User: The target is a UspA domain-containing protein from Mesorhizobium.

Target sequence: MFRHILVPTDGSDQAQAAVVRAIEIAKEISAQITVLTVSEPFYASIVEPMRVTDTAEIHDRQAEVNAATVLGRAKVAASAANVNCSTIHLQHDSVYRAIIETADQRGCDLIVMTWPRRHTMLSHWHESKTVRVLKYCTVPVLVL

Starting antibody Fv, numbered sequentially along each chain: VH: DVQLQESGPGLVKPSQSLSLTCTVTGYSITSGYFWNWIRQFPGNELEWMGYISYRGYTNYNPSLKSRISITRDTSKNQFFLQLNPVTTEDTATYYCAREDSGELYLDYWGQGTLVTVSA VL: DIKMTQSPSLMSASPGEKVTMTCSASSSVDFVYWYQQKPRSSPKPWIYLTSFLYSGVPARFSGSGSGTSYSLTISSMEAEDAATYYCQQLQSVILTFGAGTKLEIK

Structure prediction before any mutation:
Amino acid sequence: MFRHILVPTDGSDQAQAAVVRAIEIAKEISAQITVLTVSEPFYASIVEPMRVTDTAEIHDRQAEVNAATVLGRAKVAASAANVNCSTIHLQHDSVYRAIIETADQRGCDLIVMTWPRRHTMLSHWHESKTVRVLKYCTVPVLVL
Amino acid sequence: DVQLQESGPGLVKPSQSLSLTCTVTGYSITSGYFWNWIRQFPGNELEWMGYISYRGYTNYNPSLKSRISITRDTSKNQFFLQLNPVTTEDTATYYCAREDSGELYLDYWGQGTLVTVSA
Amino acid sequence: DIKMTQSPSLMSASPGEKVTMTCSASSSVDFVYWYQQKPRSSPKPWIYLTSFLYSGVPARFSGSGSGTSYSLTISSMEAEDAATYYCQQLQSVILTFGAGTKLEIK
């Protein structure tokens, strides 16, 4: 039986719906939940080296405020359902690695993610963070 | 435990510079969080003045931007407020406070230091 | 930027009364924070993310609201609750406080 669910979120409506569904699952099976949001660090040396100081400050603060909002919504939803919820904000240059590493470090035994809707394109794949997690994760993944 | 303590002159003359120090114990100011200055006027209104982040970046209240500077000395685990020039309207109790990086509330405050700006 | 308006500026309550004070934002915010300040003391965190009590805050306190309208409620007034309460919001890089509600015991 799963005991600790990891739910990555980017704050989108689709991701929030997955958080709500994961909370419902956690309540039913008496599991705890960790909600993770990942921000990419500002990497001015690759993109815009001449604007490093001002742009890095704005990026870091906006990332903290956005994360607090996203994770706060998850905490409110979990509290309303009486589900034990921890929240994590990480700055990481690879979202899928952050997800996998967090699952391992926190002892999560299930990852709950969303699958973006696909148009019918038989031979074309856009690799997403969900696909990369499925490729490299050793923990079961529930895709909603 | 984390403690913050303000220090500096309690009396400053108009048109001069106000300089305050916040000394932090129990946590390194380079390890995390946002390190804020907040003042409270004699009518009890609170005004956020600005912060210096654990990375050394600053952000200021736009109303003060031309007059304020926040700096730090990481070897002493201190951060500083400079407001220049001051007027009698800058008379207030000045607080330093730590802002939590996850949920962004101001969790630890210093005791406050009254600064009077008078001729 | 966003202006926070607290109402009333001053109120009194007898022991046991329910107390509600409000905080209005000039435009929508996601959360508000509340601080309690007693005379000769610095503000203390009281409620965060609109509705979560900071550690050590008595359960008789609660916070609620969304959008532009928020409130702090004390279910049963006690003498130790007499204080000034400030709401605060964060928009991007700027913190803004309300002017405070002073709560006195009758």

Reply: All structures and binding outcomes here are computed, and none has been tested by experiment.

User: VH Glu99 forms a salt bridge with target Arg61, and VH Leu104 rests against target Val65 and Ala68. Tighter or looser binding after VH glutamate 99 to glycine with VH leucine 104 to isoleucine?

Reply: Much looser, by prediction, and no reliable binding pose emerges. Glycine cannot make the salt bridge and isoleucine branches closer to the backbone, so either substitution could be responsible.

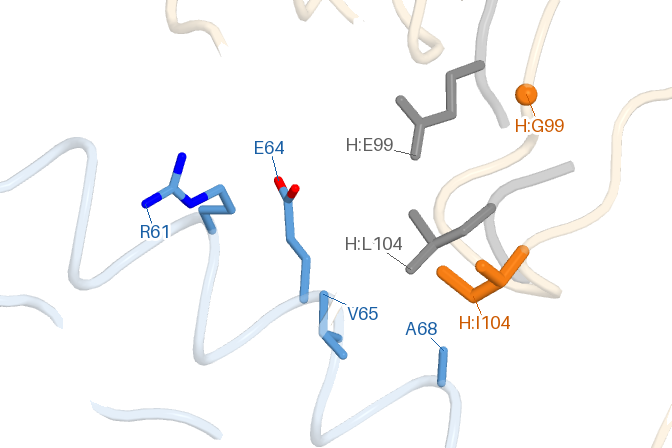
VH glutamate 99 to glycine and leucine 104 to isoleucine, with old side chains gray, new ones orange, and target Arg61, Glu64, Val65 and Ala68 blue. Throughout, dashed lines are the polar contacts of just the one model drawn; the text counts only contacts that most of the models share.

User: VL Ser92 only grazes target Arg61, Gln62 and Val65. Is the VL serine 92 to glycine variant a stronger binder?

Reply: No, it's predicted to be weaker, and its placement is uncertain. Such faint contacts explain little, though glycine may make the loop too flexible.

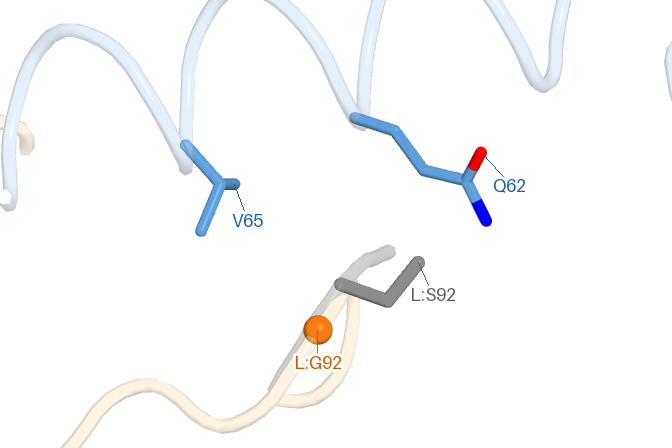
VL serine 92 to glycine, with target Gln62 and Val65.

User: VH Ser101 just brushes target Glu64. How does VH serine 101 to lysine look for binding?

Reply: Promising: modeled binding improves. The longer side chain lies against Glu64, and its positive charge probably suits that acidic neighbor, although no salt bridge appears. This variant becomes the running best.

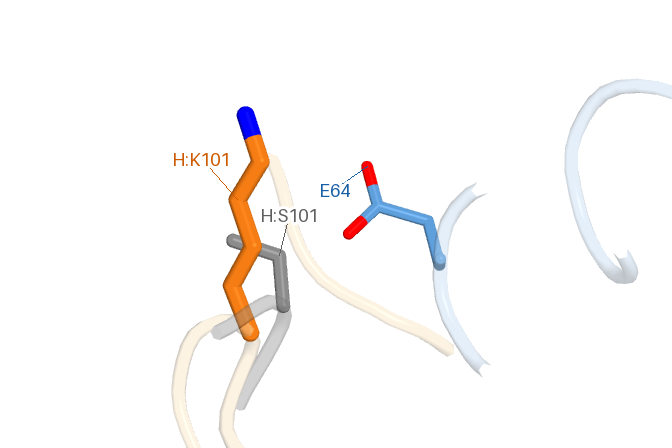
VH serine 101 to lysine, with target Glu64.

User: VH Glu99 pairs with target Arg61, while VL Val93 touches target Arg61 and Gln62. Rate VH glutamate 99 to aspartate with VL valine 93 to leucine: helps, hurts, or neutral?

Reply: Hurts, in the prediction. Aspartate keeps the salt bridge and leucine touches the same residues, so the contacts don't explain the decline.

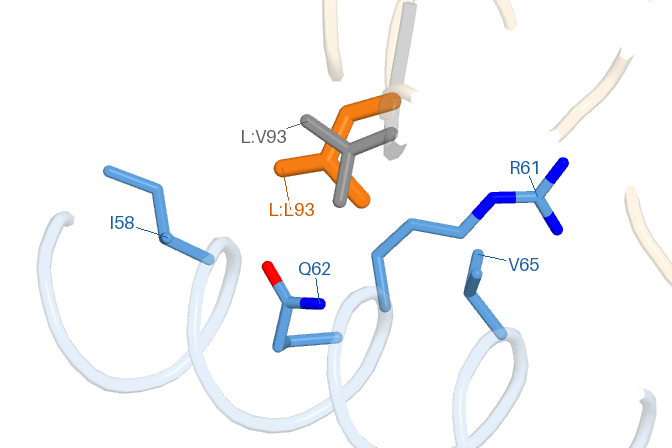
VL valine 93 to leucine, with target Ile58, Arg61, Gln62 and Val65.

User: VH Phe34 lies against target Glu64, and VH Leu104 against target Val65 and Ala68. What does VH phenylalanine 34 to leucine with VH leucine 104 to glycine do to affinity?

Reply: Lowers it sharply, as computed, leaving no trustworthy pose. Both substitutions remove nonpolar bulk, which probably leaves gaps against the target helix, but their effects can't be separated.

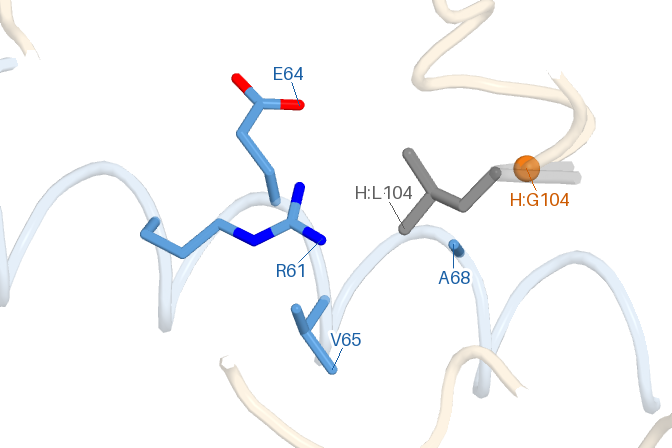
VH leucine 104 to glycine, with target Arg61, Glu64, Val65 and Ala68.

User: VH Arg55 makes a salt bridge with target Asp60. Report the expected binding outcome of VH arginine 55 to histidine relative to the running best.

Reply: Likely impaired. Histidine hardly reaches Asp60. It is shorter and mostly uncharged, so the lost salt bridge is the probable cause.

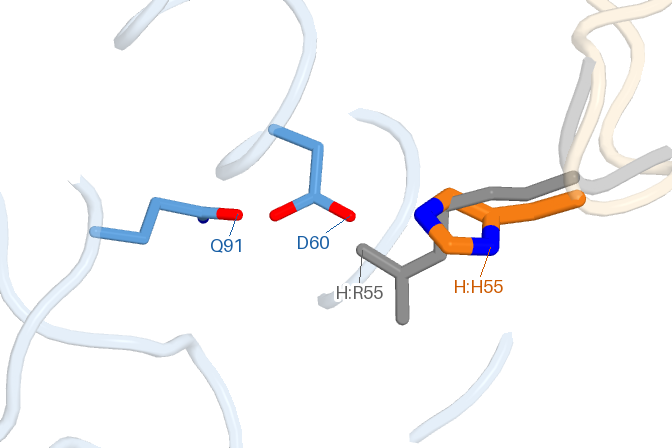
VH arginine 55 to histidine, with target Asp60 and Gln91.

User: VH Glu99 and VH Glu103 form salt bridges with target Arg61 and Lys75, respectively. Tighter or looser after VH glutamate 99 to serine with VH glutamate 103 to lysine?

Reply: Far looser is the prediction, with no dependable pose. Serine may be too short to reach Arg61, and the new lysine could repel Lys75. Neither is tested alone.

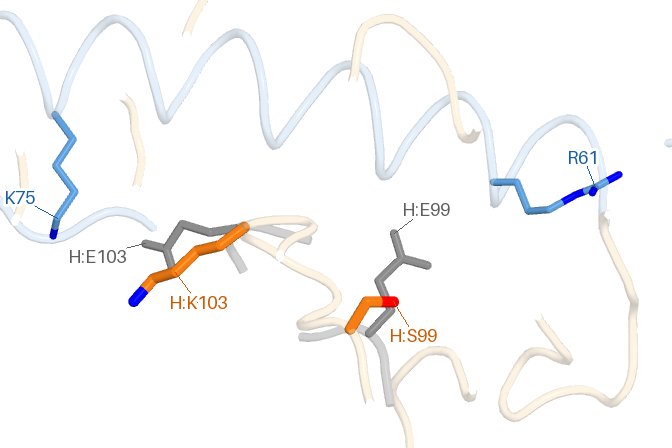
VH glutamate 99 to serine and glutamate 103 to lysine, with target Arg61 and Lys75.

User: VH Tyr57 sits against target Ala56 and Glu57. Is the VH tyrosine 57 to arginine variant a stronger binder?

Reply: No, it's expected to bind about as well. Arginine still touches Glu57 and adds a salt bridge to Asp60, while VH Arg55 gains a hydrogen bond to target Gln91. These gains may only offset the lost ring and its Ala56 contact. The running best keeps tyrosine.

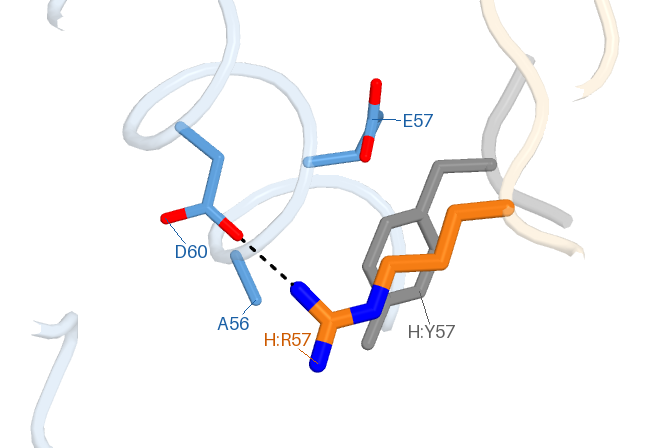
VH tyrosine 57 to arginine, with target Ala56, Glu57 and Asp60.

User: VL Leu49 touches target Gly72, and VL Phe52 covers target Lys75, Val76 and Ser79. How does VL leucine 49 to histidine with VL phenylalanine 52 to threonine look?

Reply: Very poor; predicted binding deteriorates badly, and no convincing complex forms. Together the more polar side chains probably spoil the nonpolar cover over this stretch of helix.

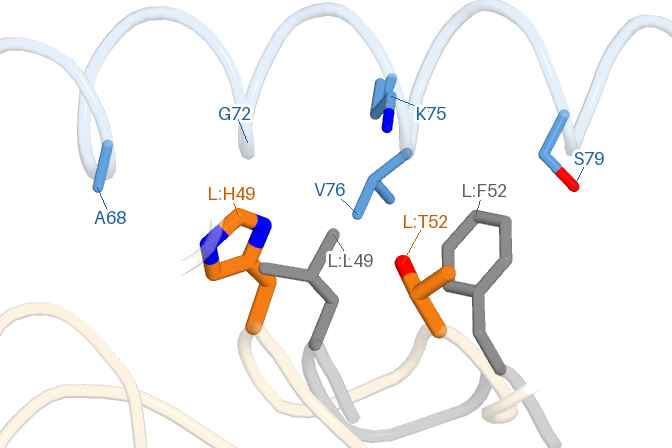
VL leucine 49 to histidine and phenylalanine 52 to threonine, with target Ala68, Gly72, Lys75, Val76 and Ser79.

User: Starting again from VL Phe52 on target Lys75, Val76 and Ser79, rate VL phenylalanine 52 to methionine: helps, hurts, or neutral?

Reply: Helps, according to the model. Methionine gives up Lys75 but keeps Val76 and Ser79. A flexible nonpolar chain may fit there better than a rigid ring. It joins VH Lys101 in the running best.

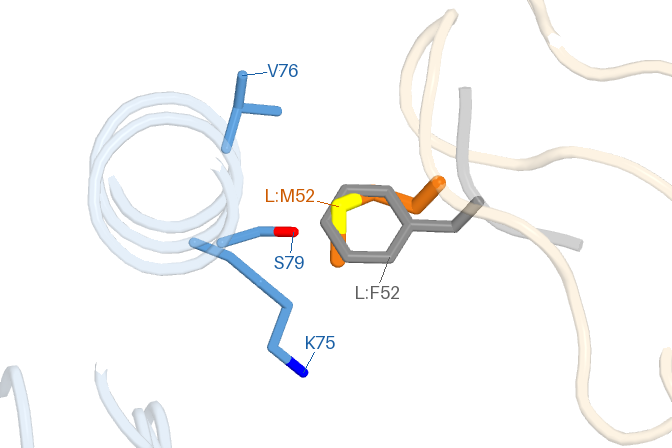
VL phenylalanine 52 to methionine, with target Lys75, Val76 and Ser79.

User: VL Met52 now rests on target Val76 and Ser79. What does VL methionine 52 to tyrosine do to affinity?

Reply: Lowers it greatly, in the prediction. Tyrosine touches Lys75 and Ser79 and hydrogen bonds to the Lys75 backbone, but leaves Val76. VH Tyr51 also stops packing against target Glu57, as does VL Phe31 against target Arg73. Since phenylalanine is tolerated, accommodating the hydroxyl may shift the whole interface.

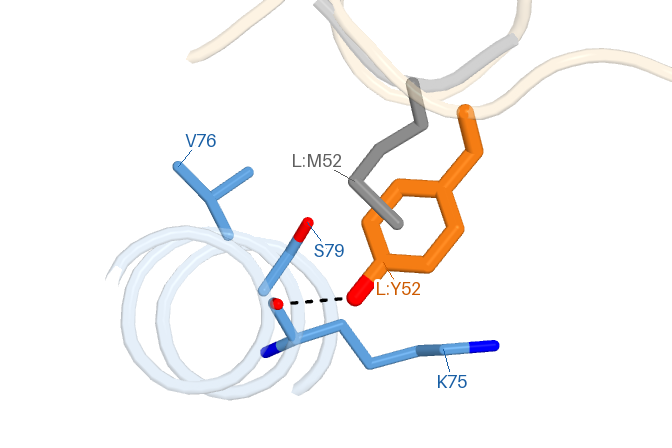
VL methionine 52 to tyrosine, with target Lys75, Val76 and Ser79.

User: VH Phe34 touches target Glu64, and VH Glu99 pairs with target Arg61. Report the expected outcome of VH phenylalanine 34 to tyrosine with VH glutamate 99 to glutamine.

Reply: Likely improved relative to the running best. Tyrosine lies against Arg61 and Glu64 and hydrogen bonds to the latter, while glutamine trades the Arg61 salt bridge for a hydrogen bond. The VH Lys101 backbone now bonds to Arg61 too, and VL Leu49 reaches target Val76, though VH Tyr51 loses contact with Arg61. The richer hydrogen bonding may explain the gain, but neither substitution can be credited alone. Both are carried forward.

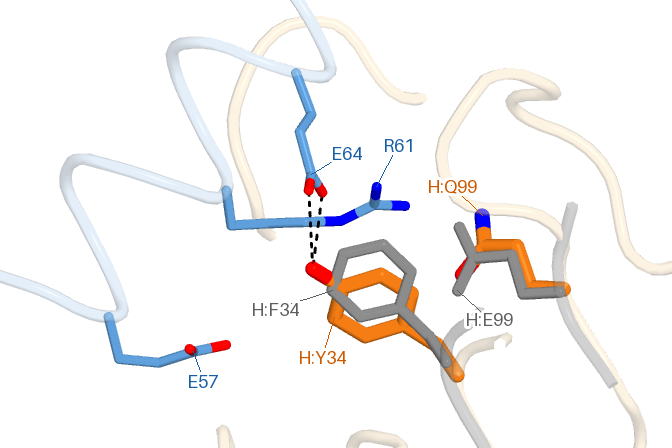
VH phenylalanine 34 to tyrosine and glutamate 99 to glutamine, with target Glu57, Arg61 and Glu64.

User: VH Lys101 lies along target Glu64, its backbone bonded to target Arg61. Tighter or looser after VH lysine 101 to methionine?

Reply: Much looser, as modeled. Methionine scarcely meets Glu64 and loses the backbone bond. VH Tyr34 lets go of Glu64, and VL Leu49 of target Val76. Methionine is nearly as long as lysine, so charge probably matters more than reach.

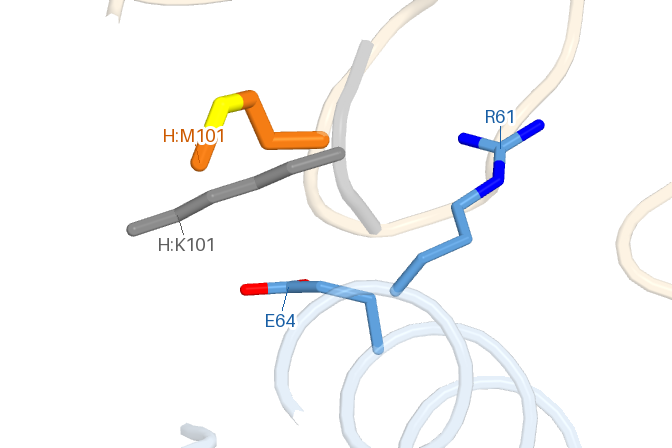
VH lysine 101 to methionine, with target Arg61 and Glu64.

User: VH Asp100 makes only glancing contact with target Arg61. Is the VH aspartate 100 to serine variant a stronger binder?

Reply: No, it's a weaker binder by prediction. Serine has no lasting target contact, the VH Lys101 backbone bond to Arg61 disappears, and VL Leu49 slips off target Val76. Aspartate may help by holding the loop in shape.

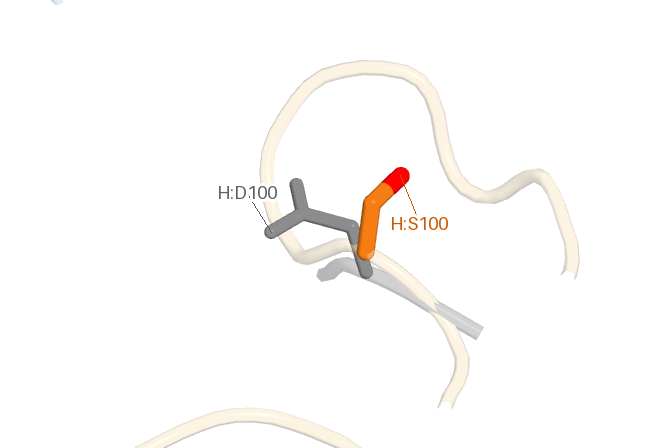
VH aspartate 100 to serine, with no target residue near enough to draw.

User: VH Tyr57 touches target Glu57, and VL Leu49 touches target Gly72, Lys75 and Val76. How does VH tyrosine 57 to lysine with VL leucine 49 to isoleucine look?

Reply: Poor; computed binding deteriorates. Both new side chains keep the same partners, while VH Lys101 gains a salt bridge with target Glu64 and loses its backbone bond to target Arg61. That exchange may be unfavorable, but the contacts don't settle the cause.

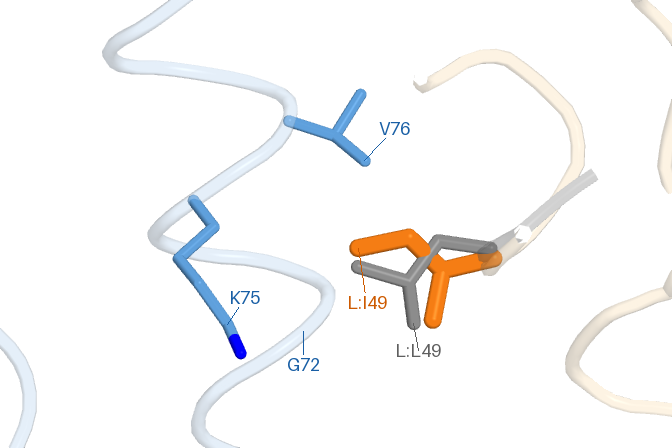
VL leucine 49 to isoleucine, with target Gly72, Lys75 and Val76.

User: VL Met52 covers target Val76 and Ser79. Rate VL methionine 52 to aspartate: helps, hurts, or neutral?

Reply: Hurts badly, the model predicts. Aspartate only skims Ser79 and makes no salt bridge with nearby Lys75. A short, charged side chain probably cannot replace the nonpolar contact with Val76.

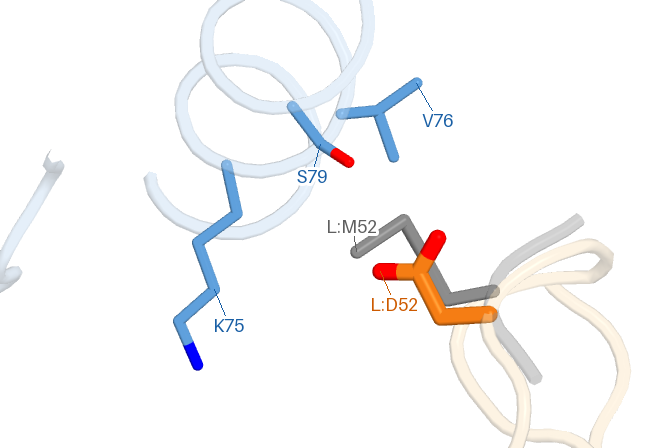
VL methionine 52 to aspartate, with target Lys75, Val76 and Ser79.

User: Which design is best overall, and what does this target want from a binder?

Reply: The best carries VH Tyr34, Gln99 and Lys101 with VL Met52. Its modeled interface is confident, and it is predicted to bind far better than the starting design.

Final sequence: VH: DVQLQESGPGLVKPSQSLSLTCTVTGYSITSGYYWNWIRQFPGNELEWMGYISYRGYTNYNPSLKSRISITRDTSKNQFFLQLNPVTTEDTATYYCARQDKGELYLDYWGQGTLVTVSA VL: DIKMTQSPSLMSASPGEKVTMTCSASSSVDFVYWYQQKPRSSPKPWIYLTSMLYSGVPARFSGSGSGTSYSLTISSMEAEDAATYYCQQLQSVILTFGAGTKLEIK

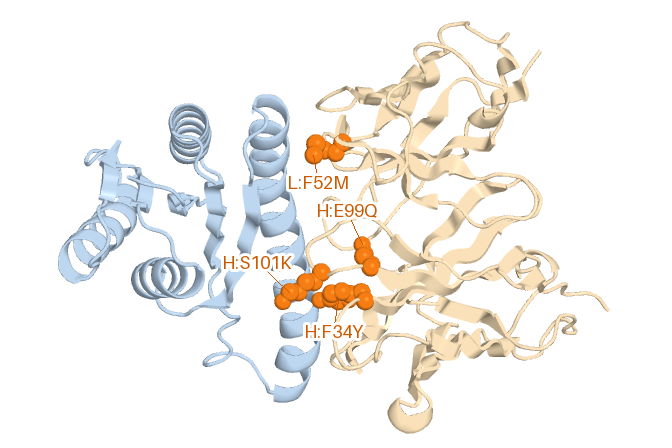
The whole final complex, with the target pale blue, the binder pale orange and the substituted side chains as orange spheres.

The predictions favor matching the chemistry along the target's helical surface from Glu57 to Ser79. At the charged end, they favor positive side chains at VH 55 for target Asp60 and VH 101 for target Glu64, supported by VH Asp100. VH Tyr34 and Gln99, favored as a pair, hydrogen bond to target Glu64 and Arg61. VH 57 accepts tyrosine or arginine.

Farther along, they favor nonpolar cover: VH Leu104 on target Val65 and Ala68, VL Leu49 around target Gly72, and especially flexible VL Met52 on target Val76 and Ser79. Other contacts persist without being tested singly, including VH Tyr51 with target Glu57, VL Phe31 with target Gly72, and salt bridges from VH Glu103 to target Lys75 and VL Asp30 to target Arg73.

The predictions argue against removing the charge at VH 55, 100 or 101, glycine at VL 92, and tyrosine or aspartate at VL 52. Shortening VH 99 also looks risky, though that evidence comes only from paired substitutions. An added hydrogen bond or salt bridge does not ensure better predicted binding when other contacts give way.